User: The target is general secretion pathway protein GspE from Prochlorothrix hollandica.

Target sequence: MPLGEILLRRELITSDNLRSALQAQHQTPNKRLGEILIEQGLITLEDLEASIQEQHWRRNGFWFLND

Starting antibody Fv, numbered sequentially along each chain: VH: QVQLQESGPGLVKPSETLSLTCTVSGGPINSEDFYLGWIRQPPGKGLEWIGSIRYDGTTYYNPSLKSRVTISVDTSKNQFSLKMNSMTAADTAVYYCARLISPFAFGGGGDDELIFSYWGQGTLVTVSS VL: QSALTQPPSVSGAPGQRVAISCTGSSANIGAGGYVHWYQQLPRTAPKLLIYGNNKRASGVPDRFSGSQSGTSASLVITGLQPEDEADYFCQSRDYSLRAEVFGTGTKVTVL

In silico complex, binder last:
Amino acid sequence: MPLGEILLRRELITSDNLRSALQAQHQTPNKRLGEILIEQGLITLEDLEASIQEQHWRRNGFWFLND
Amino acid sequence: QVQLQESGPGLVKPSETLSLTCTVSGGPINSEDFYLGWIRQPPGKGLEWIGSIRYDGTTYYNPSLKSRVTISVDTSKNQFSLKMNSMTAADTAVYYCARLISPFAFGGGGDDELIFSYWGQGTLVTVSS
Amino acid sequence: QSALTQPPSVSGAPGQRVAISCTGSSANIGAGGYVHWYQQLPRTAPKLLIYGNNKRASGVPDRFSGSQSGTSASLVITGLQPEDEADYFCQSRDYSLRAEVFGTGTKVTVL
Repeated sequence: MPLGEILLRRELITSDNLRSALQAQHQTPNKRLGEILIEQGLITLEDLEASIQEQHWRRNGFWFLND
Repeated sequence: QVQLQESGPGLVKPSETLSLTCTVSGGPINSEDFYLGWIRQPPGKGLEWIGSIRYDGTTYYNPSLKSRVTISVDTSKNQFSLKMNSMTAADTAVYYCARLISPFAFGGGGDDELIFSYWGQGTLVTVSS
Repeated sequence: QSALTQPPSVSGAPGQRVAISCTGSSANIGAGGYVHWYQQLPRTAPKLLIYGNNKRASGVPDRFSGSQSGTSASLVITGLQPEDEADYFCQSRDYSLRAEVFGTGTKVTVL
């Protein structure tokens, strides 16, 4: 599951936030999505770390709820 | 929550090798977005980054220490380790392990900026005969 | 090794403002990278305080603020409290050395 989808499911960002951030990333392809979202004040470093950890658990089959 | 704990000997003889292990609980160490690192602090002095390792085994070392440092990871135990050869009295310090994140990477050059988000409690290593 | 220069100590009375400078070079702070700050209470491990120049870590009061300009950064504590008495370290990537570098550290004393 892509990081952007996890952030949406966690209700940390809106679809408009994600679309805007992805467009900004396209214009600055050396920036990661998480960096852009933190710079925009939409998520915290803790939000990002928790979402990365969820992505890892989902990829390894340990995420069984609300999928 | 993520917790890190250093373990290893508190006393090392001059010229011998330091070997420390860090155990991580409450979170993974094998995610592509996390790094694992070692930092030291001589008593009453500042912090010095020793090196970092990625989940794929790629290592990054402080150039001043590179010749005598090895960092390794054991994902099956959720642990990573530091070995430092040729210890001297100048290496007496509190040694910290940390889990790091790199959200502010510049484009695909491999020069990641690291934030030390979770630290172990530290372990004092004294080098004395 | 290269280090970022900080004043060894600063002091203030409760309620006052103190500022901690962090001076680097064109190879680190001046290369467009970010500055991070750590608080180290006595006999404890450092704790992330400020990241990305000016973002507060979780649980950090809004009296802590950070900024970066040119080759330097600054940590400001307003409304100084007794519990703010600690050592403070800045950190940046040095792109010439390909190394993480910490500041020399600043002891904040509350009078």

Advisor: All structures and binding outcomes here are computed predictions, not measurements.

User: The first trial makes heavy-chain S31->N in CDR-H1 and P103->F in CDR-H3. What happens?

Advisor: The pair is predicted to be harmful. Neither the start nor this variant has a reliable placement on the target, so contacts cannot explain why.

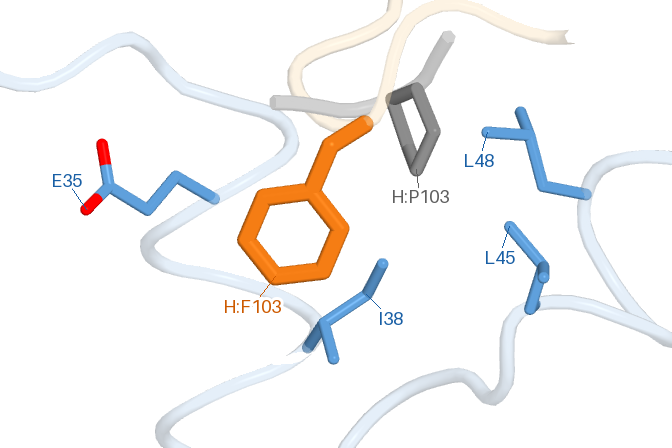
Heavy-chain P103->F with target E35, I38, L45 and L48; close-ups show old side chains gray, new ones orange and target residues blue. Only one of the repeated predictions is pictured each time, with dashes for its possible hydrogen bonds; the text follows the consensus of the predictions, so the two can differ.

User: What about heavy-chain S117->R in CDR-H3 with light-chain Y51->V in the framework?

Advisor: These are also predicted to be harmful, and the binding position remains uncertain.

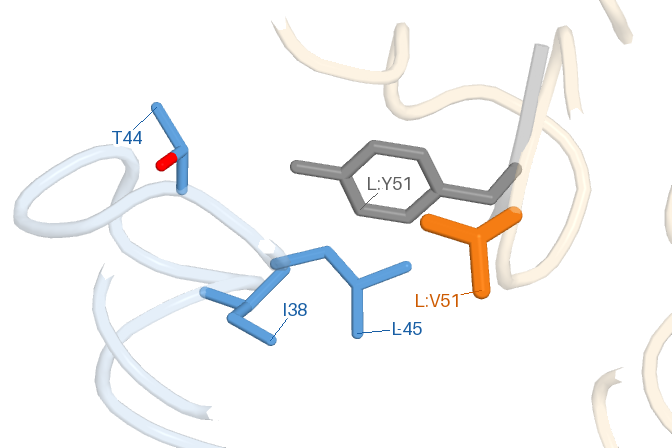
Light-chain Y51->V with target I38, T44 and L45.

User: And heavy-chain P28->Y, S31->V, I101->N and P103->K, across CDR-H1 and CDR-H3?

Advisor: Together they are predicted to be harmful, again without trustworthy contacts to interpret.

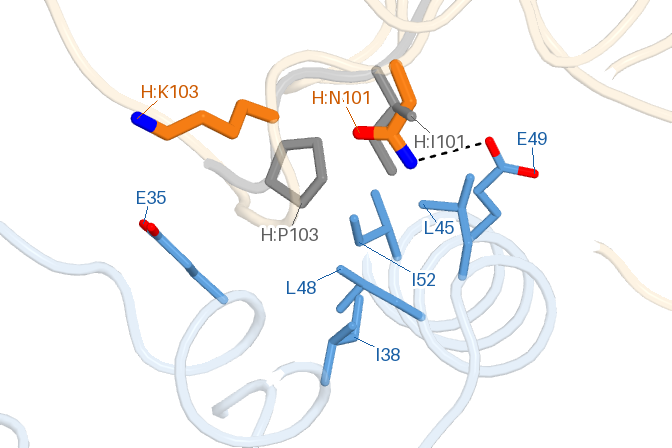
Heavy-chain I101->N and P103->K with target E35, I38, L45, L48, E49 and I52.

User: Suppose heavy-chain F104->L and I115->V in CDR-H3 join light-chain Y34->W in CDR-L1 and S58->E in CDR-L2.

Advisor: The prediction is harmful, with no settled pose. The start remains the working design.

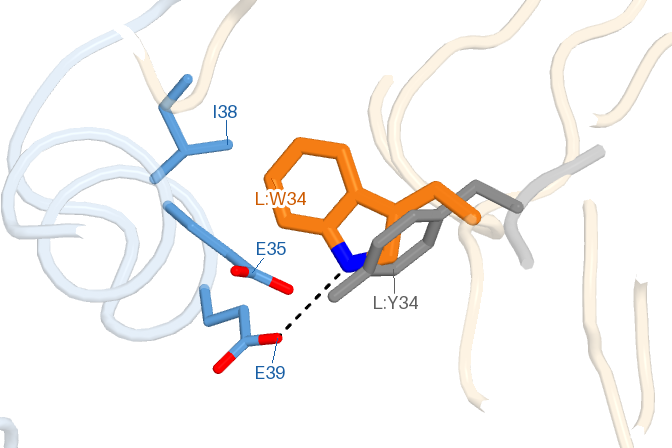
Light-chain Y34->W with target E35, I38 and E39.

User: How do heavy-chain N30->D in CDR-H1 and L100->A in CDR-H3 fare?

Advisor: They are predicted to be helpful and enter the working design. A defined pose appears, with heavy-chain D30 hydrogen-bonding to and lying against target H56. Carboxylates pair well with histidine, but heavy-chain A100, despite making no lasting contact, could matter through loop shape.

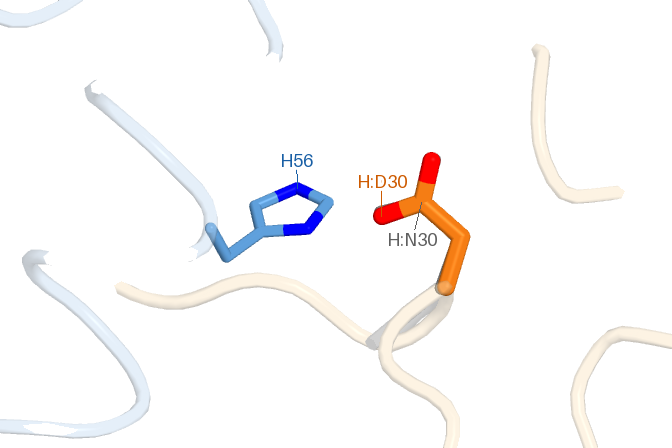
Heavy-chain N30->D with target H56.

User: Next come heavy-chain F106->D and I115->Y. The phenylalanine has no stable contact, while the isoleucine rests on target L45.

Advisor: This is predicted to be very harmful. The pose becomes unreliable, perhaps because tyrosine crowds target L45 or the added charge disturbs CDR-H3.

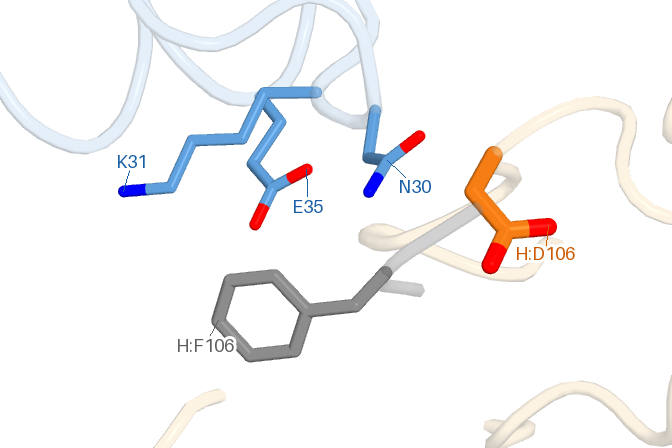
Heavy-chain F106->D, laid onto the earlier design's pose, with target N30, K31 and E35.

User: Heavy-chain G26 grazes target Q53, and heavy-chain F34 packs against target I52 and Q53. What do G26->T and F34->L do?

Advisor: They are predicted to be harmless but bring no gain, so neither is kept. Heavy-chain T26 makes no steady contact, and L34 retains only target I52. New CDR-H3 backbone bonds to target R32 and E35 may offset the losses at Q53.

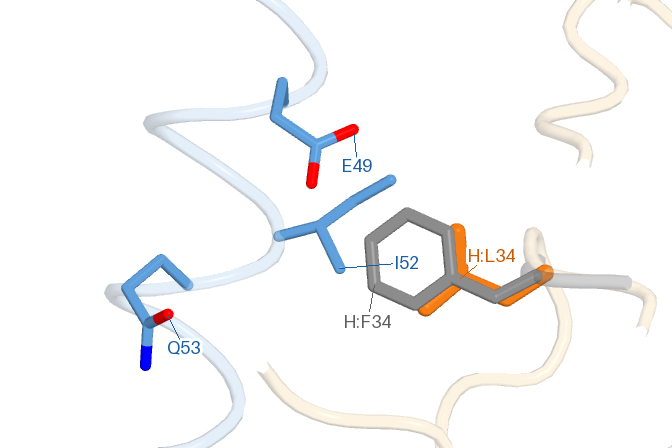
Heavy-chain F34->L with target E49, I52 and Q53.

User: Now take heavy-chain S31->N, F106->S and Y118->K. The serine brushes target I52 and H56, the phenylalanine holds nothing, and the tyrosine skims target E49.

Advisor: The trio is predicted to be helpful and is carried forward. Heavy-chain N31 hydrogen-bonds to target H56, heavy-chain K118 forms a salt bridge with target E49, and heavy-chain S106 stays free. Better polar pairing plausibly contributes, though no change is isolated.

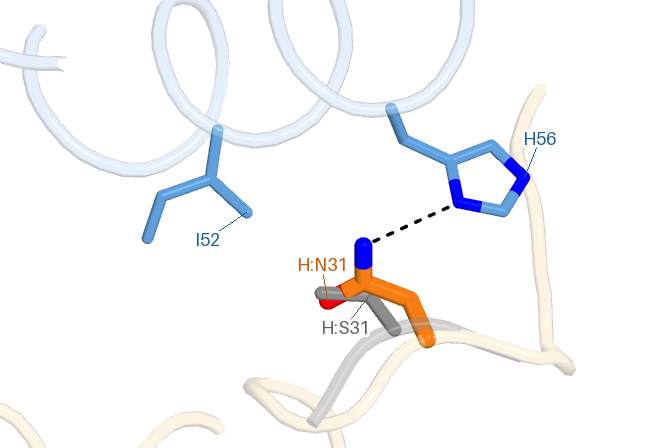
Heavy-chain S31->N with target I52 and H56.

User: What of heavy-chain P28->D and F104->G? The proline sits against target Q53 and H56, the phenylalanine against target E35 and I38.

Advisor: Their predicted effect is very harmful. Both replacements make only glancing contact, and hydrogen bonds to target Q53 and the H56 side chain disappear. Losing two packing surfaces probably loosens both loops.

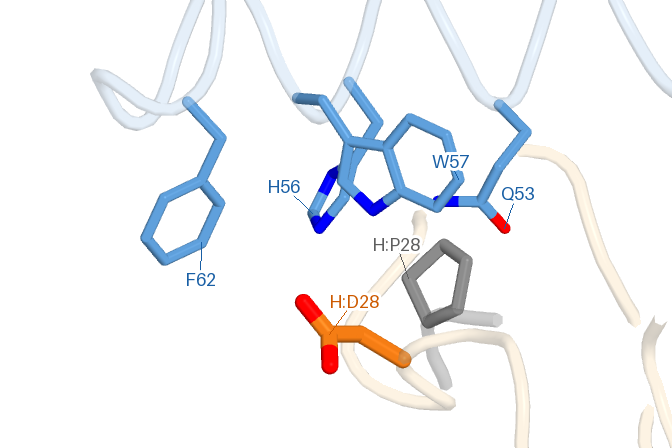
Heavy-chain P28->D with target Q53, H56, W57 and F62.

User: And heavy-chain F104->S alone, replacing that same ring on target E35 and I38?

Advisor: It is predicted to be harmful. Serine only grazes target R32 and E35, while heavy-chain D112 and K118 lose their salt bridges. In this setting, the ring seems to supply packing that nothing replaces.

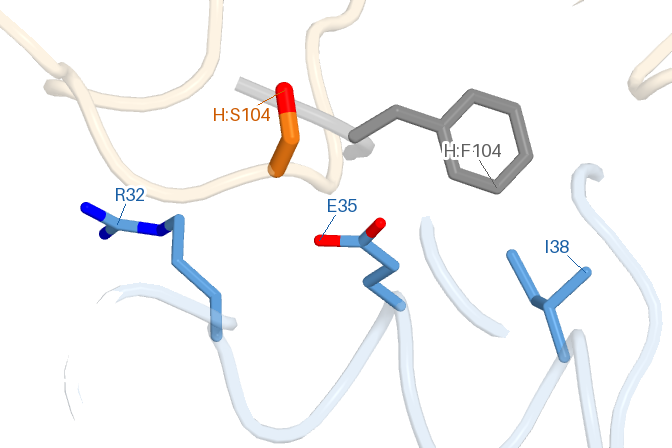
Heavy-chain F104->S with target R32, E35 and I38.

User: Consider heavy-chain G26->L, E32->Y and K118->M with light-chain Y51->H. The glycine skims target Q53 and W57, the glutamate brushes target R59, and the lysine pairs with target E49. The tyrosine lies on target I38 and L45, bonding to the latter's backbone.

Advisor: The set is predicted to be very harmful. No dependable pose survives. Losing the salt bridge may contribute, but the four effects cannot be separated.

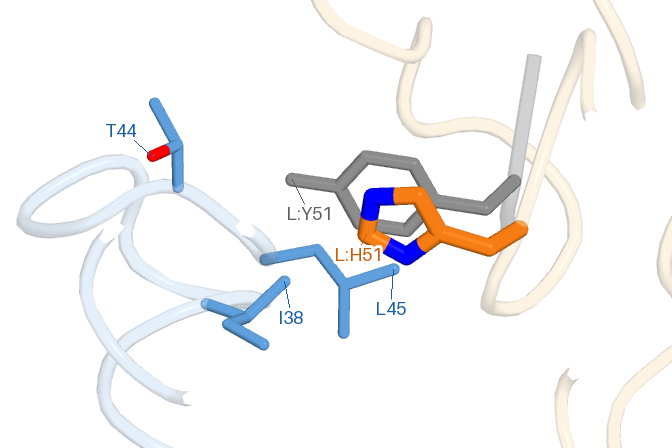
Light-chain Y51->H with target I38, T44 and L45.

User: What does heavy-chain P103->F do alone? The proline currently contacts target I38 and L45.

Advisor: This time it is predicted to be helpful, and it joins the working design. The ring packs against target E35 and I38, and heavy-chain D33 regains a salt bridge with target R32. A larger nonpolar surface likely suits this patch, though the first trial suggests the benefit depends on the surrounding sequence.

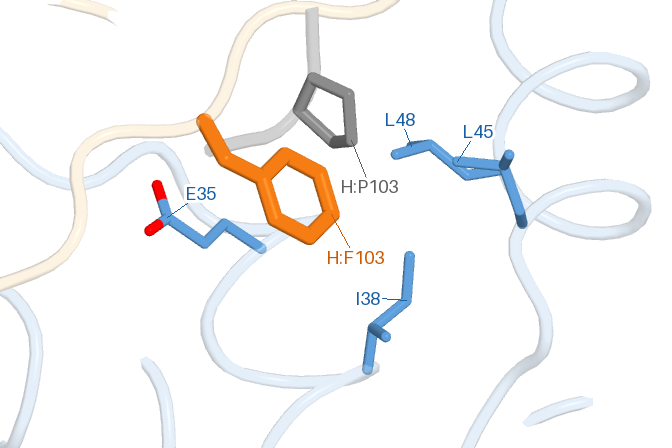
Heavy-chain P103->F with target E35, I38, L45 and L48.

User: Then come heavy-chain D33->E, F103->A and D112->N. Both aspartates form salt bridges with target R32, the first also touching target I52, and the ring covers target E35 and I38.

Advisor: The combination is predicted to be harmful. Heavy-chain E33 preserves its contacts, but A103 hardly reaches the target and N112 loses the salt bridge. Reduced packing and charge pairing are the likely costs.

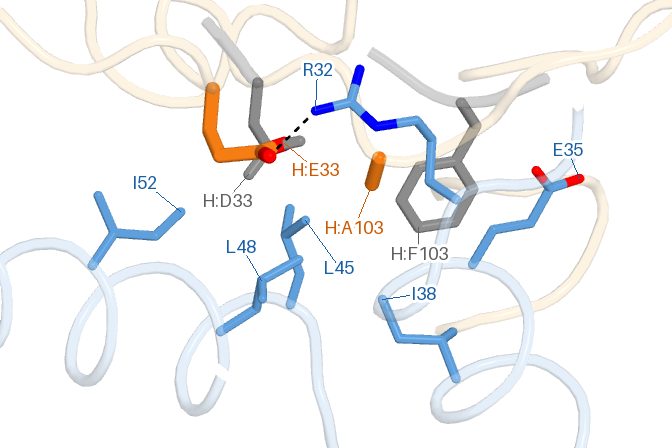
Heavy-chain D33->E and F103->A with target R32, E35, I38, L45, L48 and I52.

User: From the same starting contacts, how about heavy-chain D33->N and F103->L, plus S106->G, where serine grazes target K31?

Advisor: These are predicted to be very harmful. Heavy-chain N33 loses target R32, L103 keeps only target E35, and G106 holds nothing. The salt bridge to target E49 also goes. Again, less charge pairing and less coverage of target I38 may be responsible.

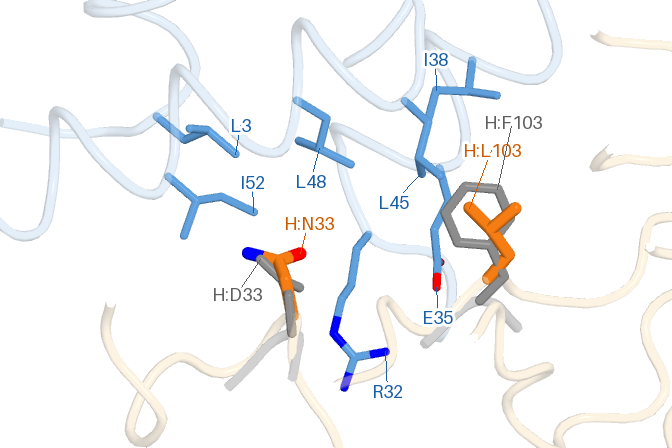
Heavy-chain F103->L and D33->N with target L3, R32, E35, I38, L45, L48 and I52.

User: Light-chain Y34 hydrogen-bonds to target E39, and light-chain K55 in CDR-L2 rests on target I38, bonding to its backbone. What follows from Y34->F and K55->N?

Advisor: The predicted result is harmful. Both contacts become faint, probably because phenylalanine lacks the hydroxyl and asparagine lacks lysine's reach.

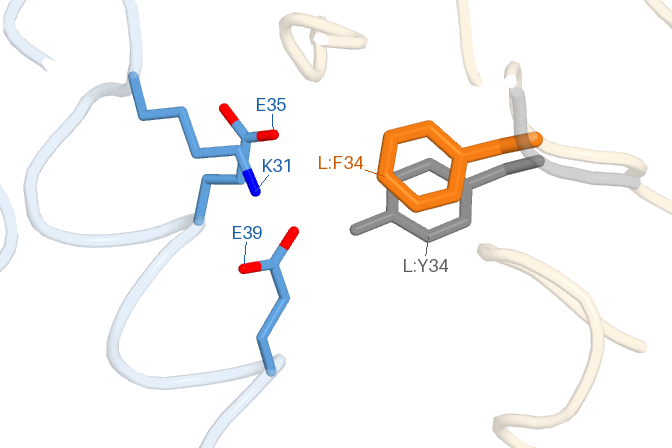
Light-chain Y34->F with target K31, E35 and E39.

User: Take heavy-chain G27->S and F104->S with light-chain Y34->R and Y51->H. The glycine brushes target Q53. The phenylalanine now lies on target N30 and K31, its backbone bonding to target E35. The tyrosines touch and hydrogen-bond to target E39 and L45, respectively.

Advisor: The four are predicted to be helpful and are kept. Heavy-chain S27 bonds to target Q53, and heavy-chain S104 bonds to target E35 through both backbone and side chain. Light-chain R34 forms salt bridges with target E35 and E39, despite nearby target K31, and light-chain H51 still packs against target L45. Serine may fit now because heavy-chain F103 supplies a neighboring ring, though no change earns individual credit.

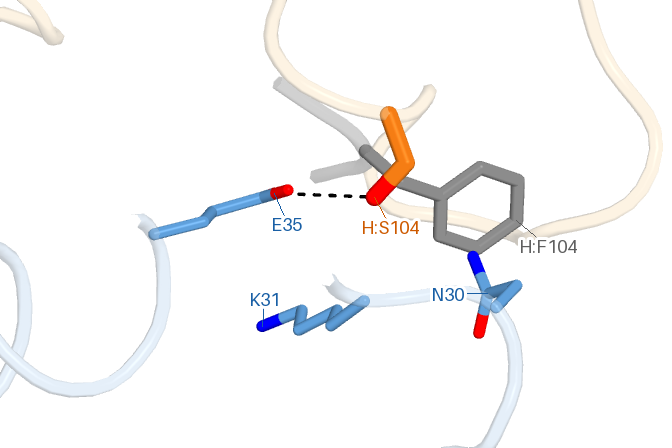
Heavy-chain F104->S with target N30, K31 and E35.

User: Which design is best overall, and what does this target want?

Advisor: That last working design is predicted to be far better than the start, with a confidently modelled interface.

Final sequence: VH: QVQLQESGPGLVKPSETLSLTCTVSGSPIDNEDFYLGWIRQPPGKGLEWIGSIRYDGTTYYNPSLKSRVTISVDTSKNQFSLKMNSMTAADTAVYYCARAISFSASGGGGDDELIFSKWGQGTLVTVSS VL: QSALTQPPSVSGAPGQRVAISCTGSSANIGAGGRVHWYQQLPRTAPKLLIHGNNKRASGVPDRFSGSQSGTSASLVITGLQPEDEADYFCQSRDYSLRAEVFGTGTKVTVL

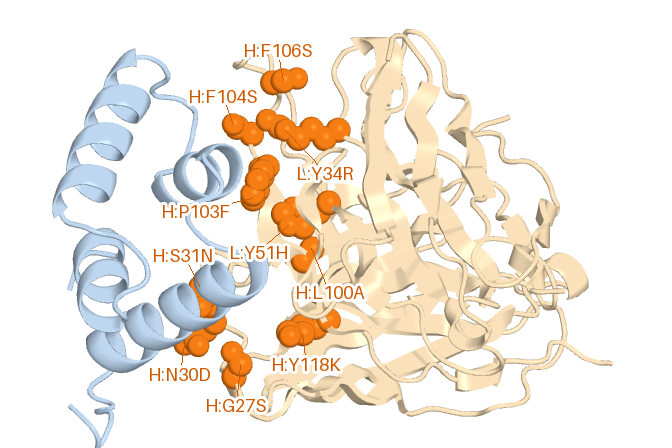
The final complex, target pale blue and binder pale orange, with side chains differing from the start as orange spheres.

The predictions favor nonpolar cover for target I38, L45 and L48, supplied by heavy-chain I101, F103 and I115, with the aromatic ring at 103 best supported. Heavy-chain P28 and F34 add packing along the target from E49 to W57.

Around this core, they favor complementary polar groups: heavy-chain S27 for target Q53, heavy-chain D30 and N31 for target H56, and heavy-chain E32 for target R59. The target's glutamates suit donors and positive charges, with heavy-chain S104 at E35, light-chain R34 at E35 and E39, and heavy-chain R99 at E49.

Mostly on the evidence of combined changes, they disfavor shrinking heavy-chain F103, neutralizing heavy-chain D33 or D112, and removing hydrogen bonding at light-chain 34 and 55. They also disfavor a small residue at heavy-chain 104 unless other changes compensate for the lost ring.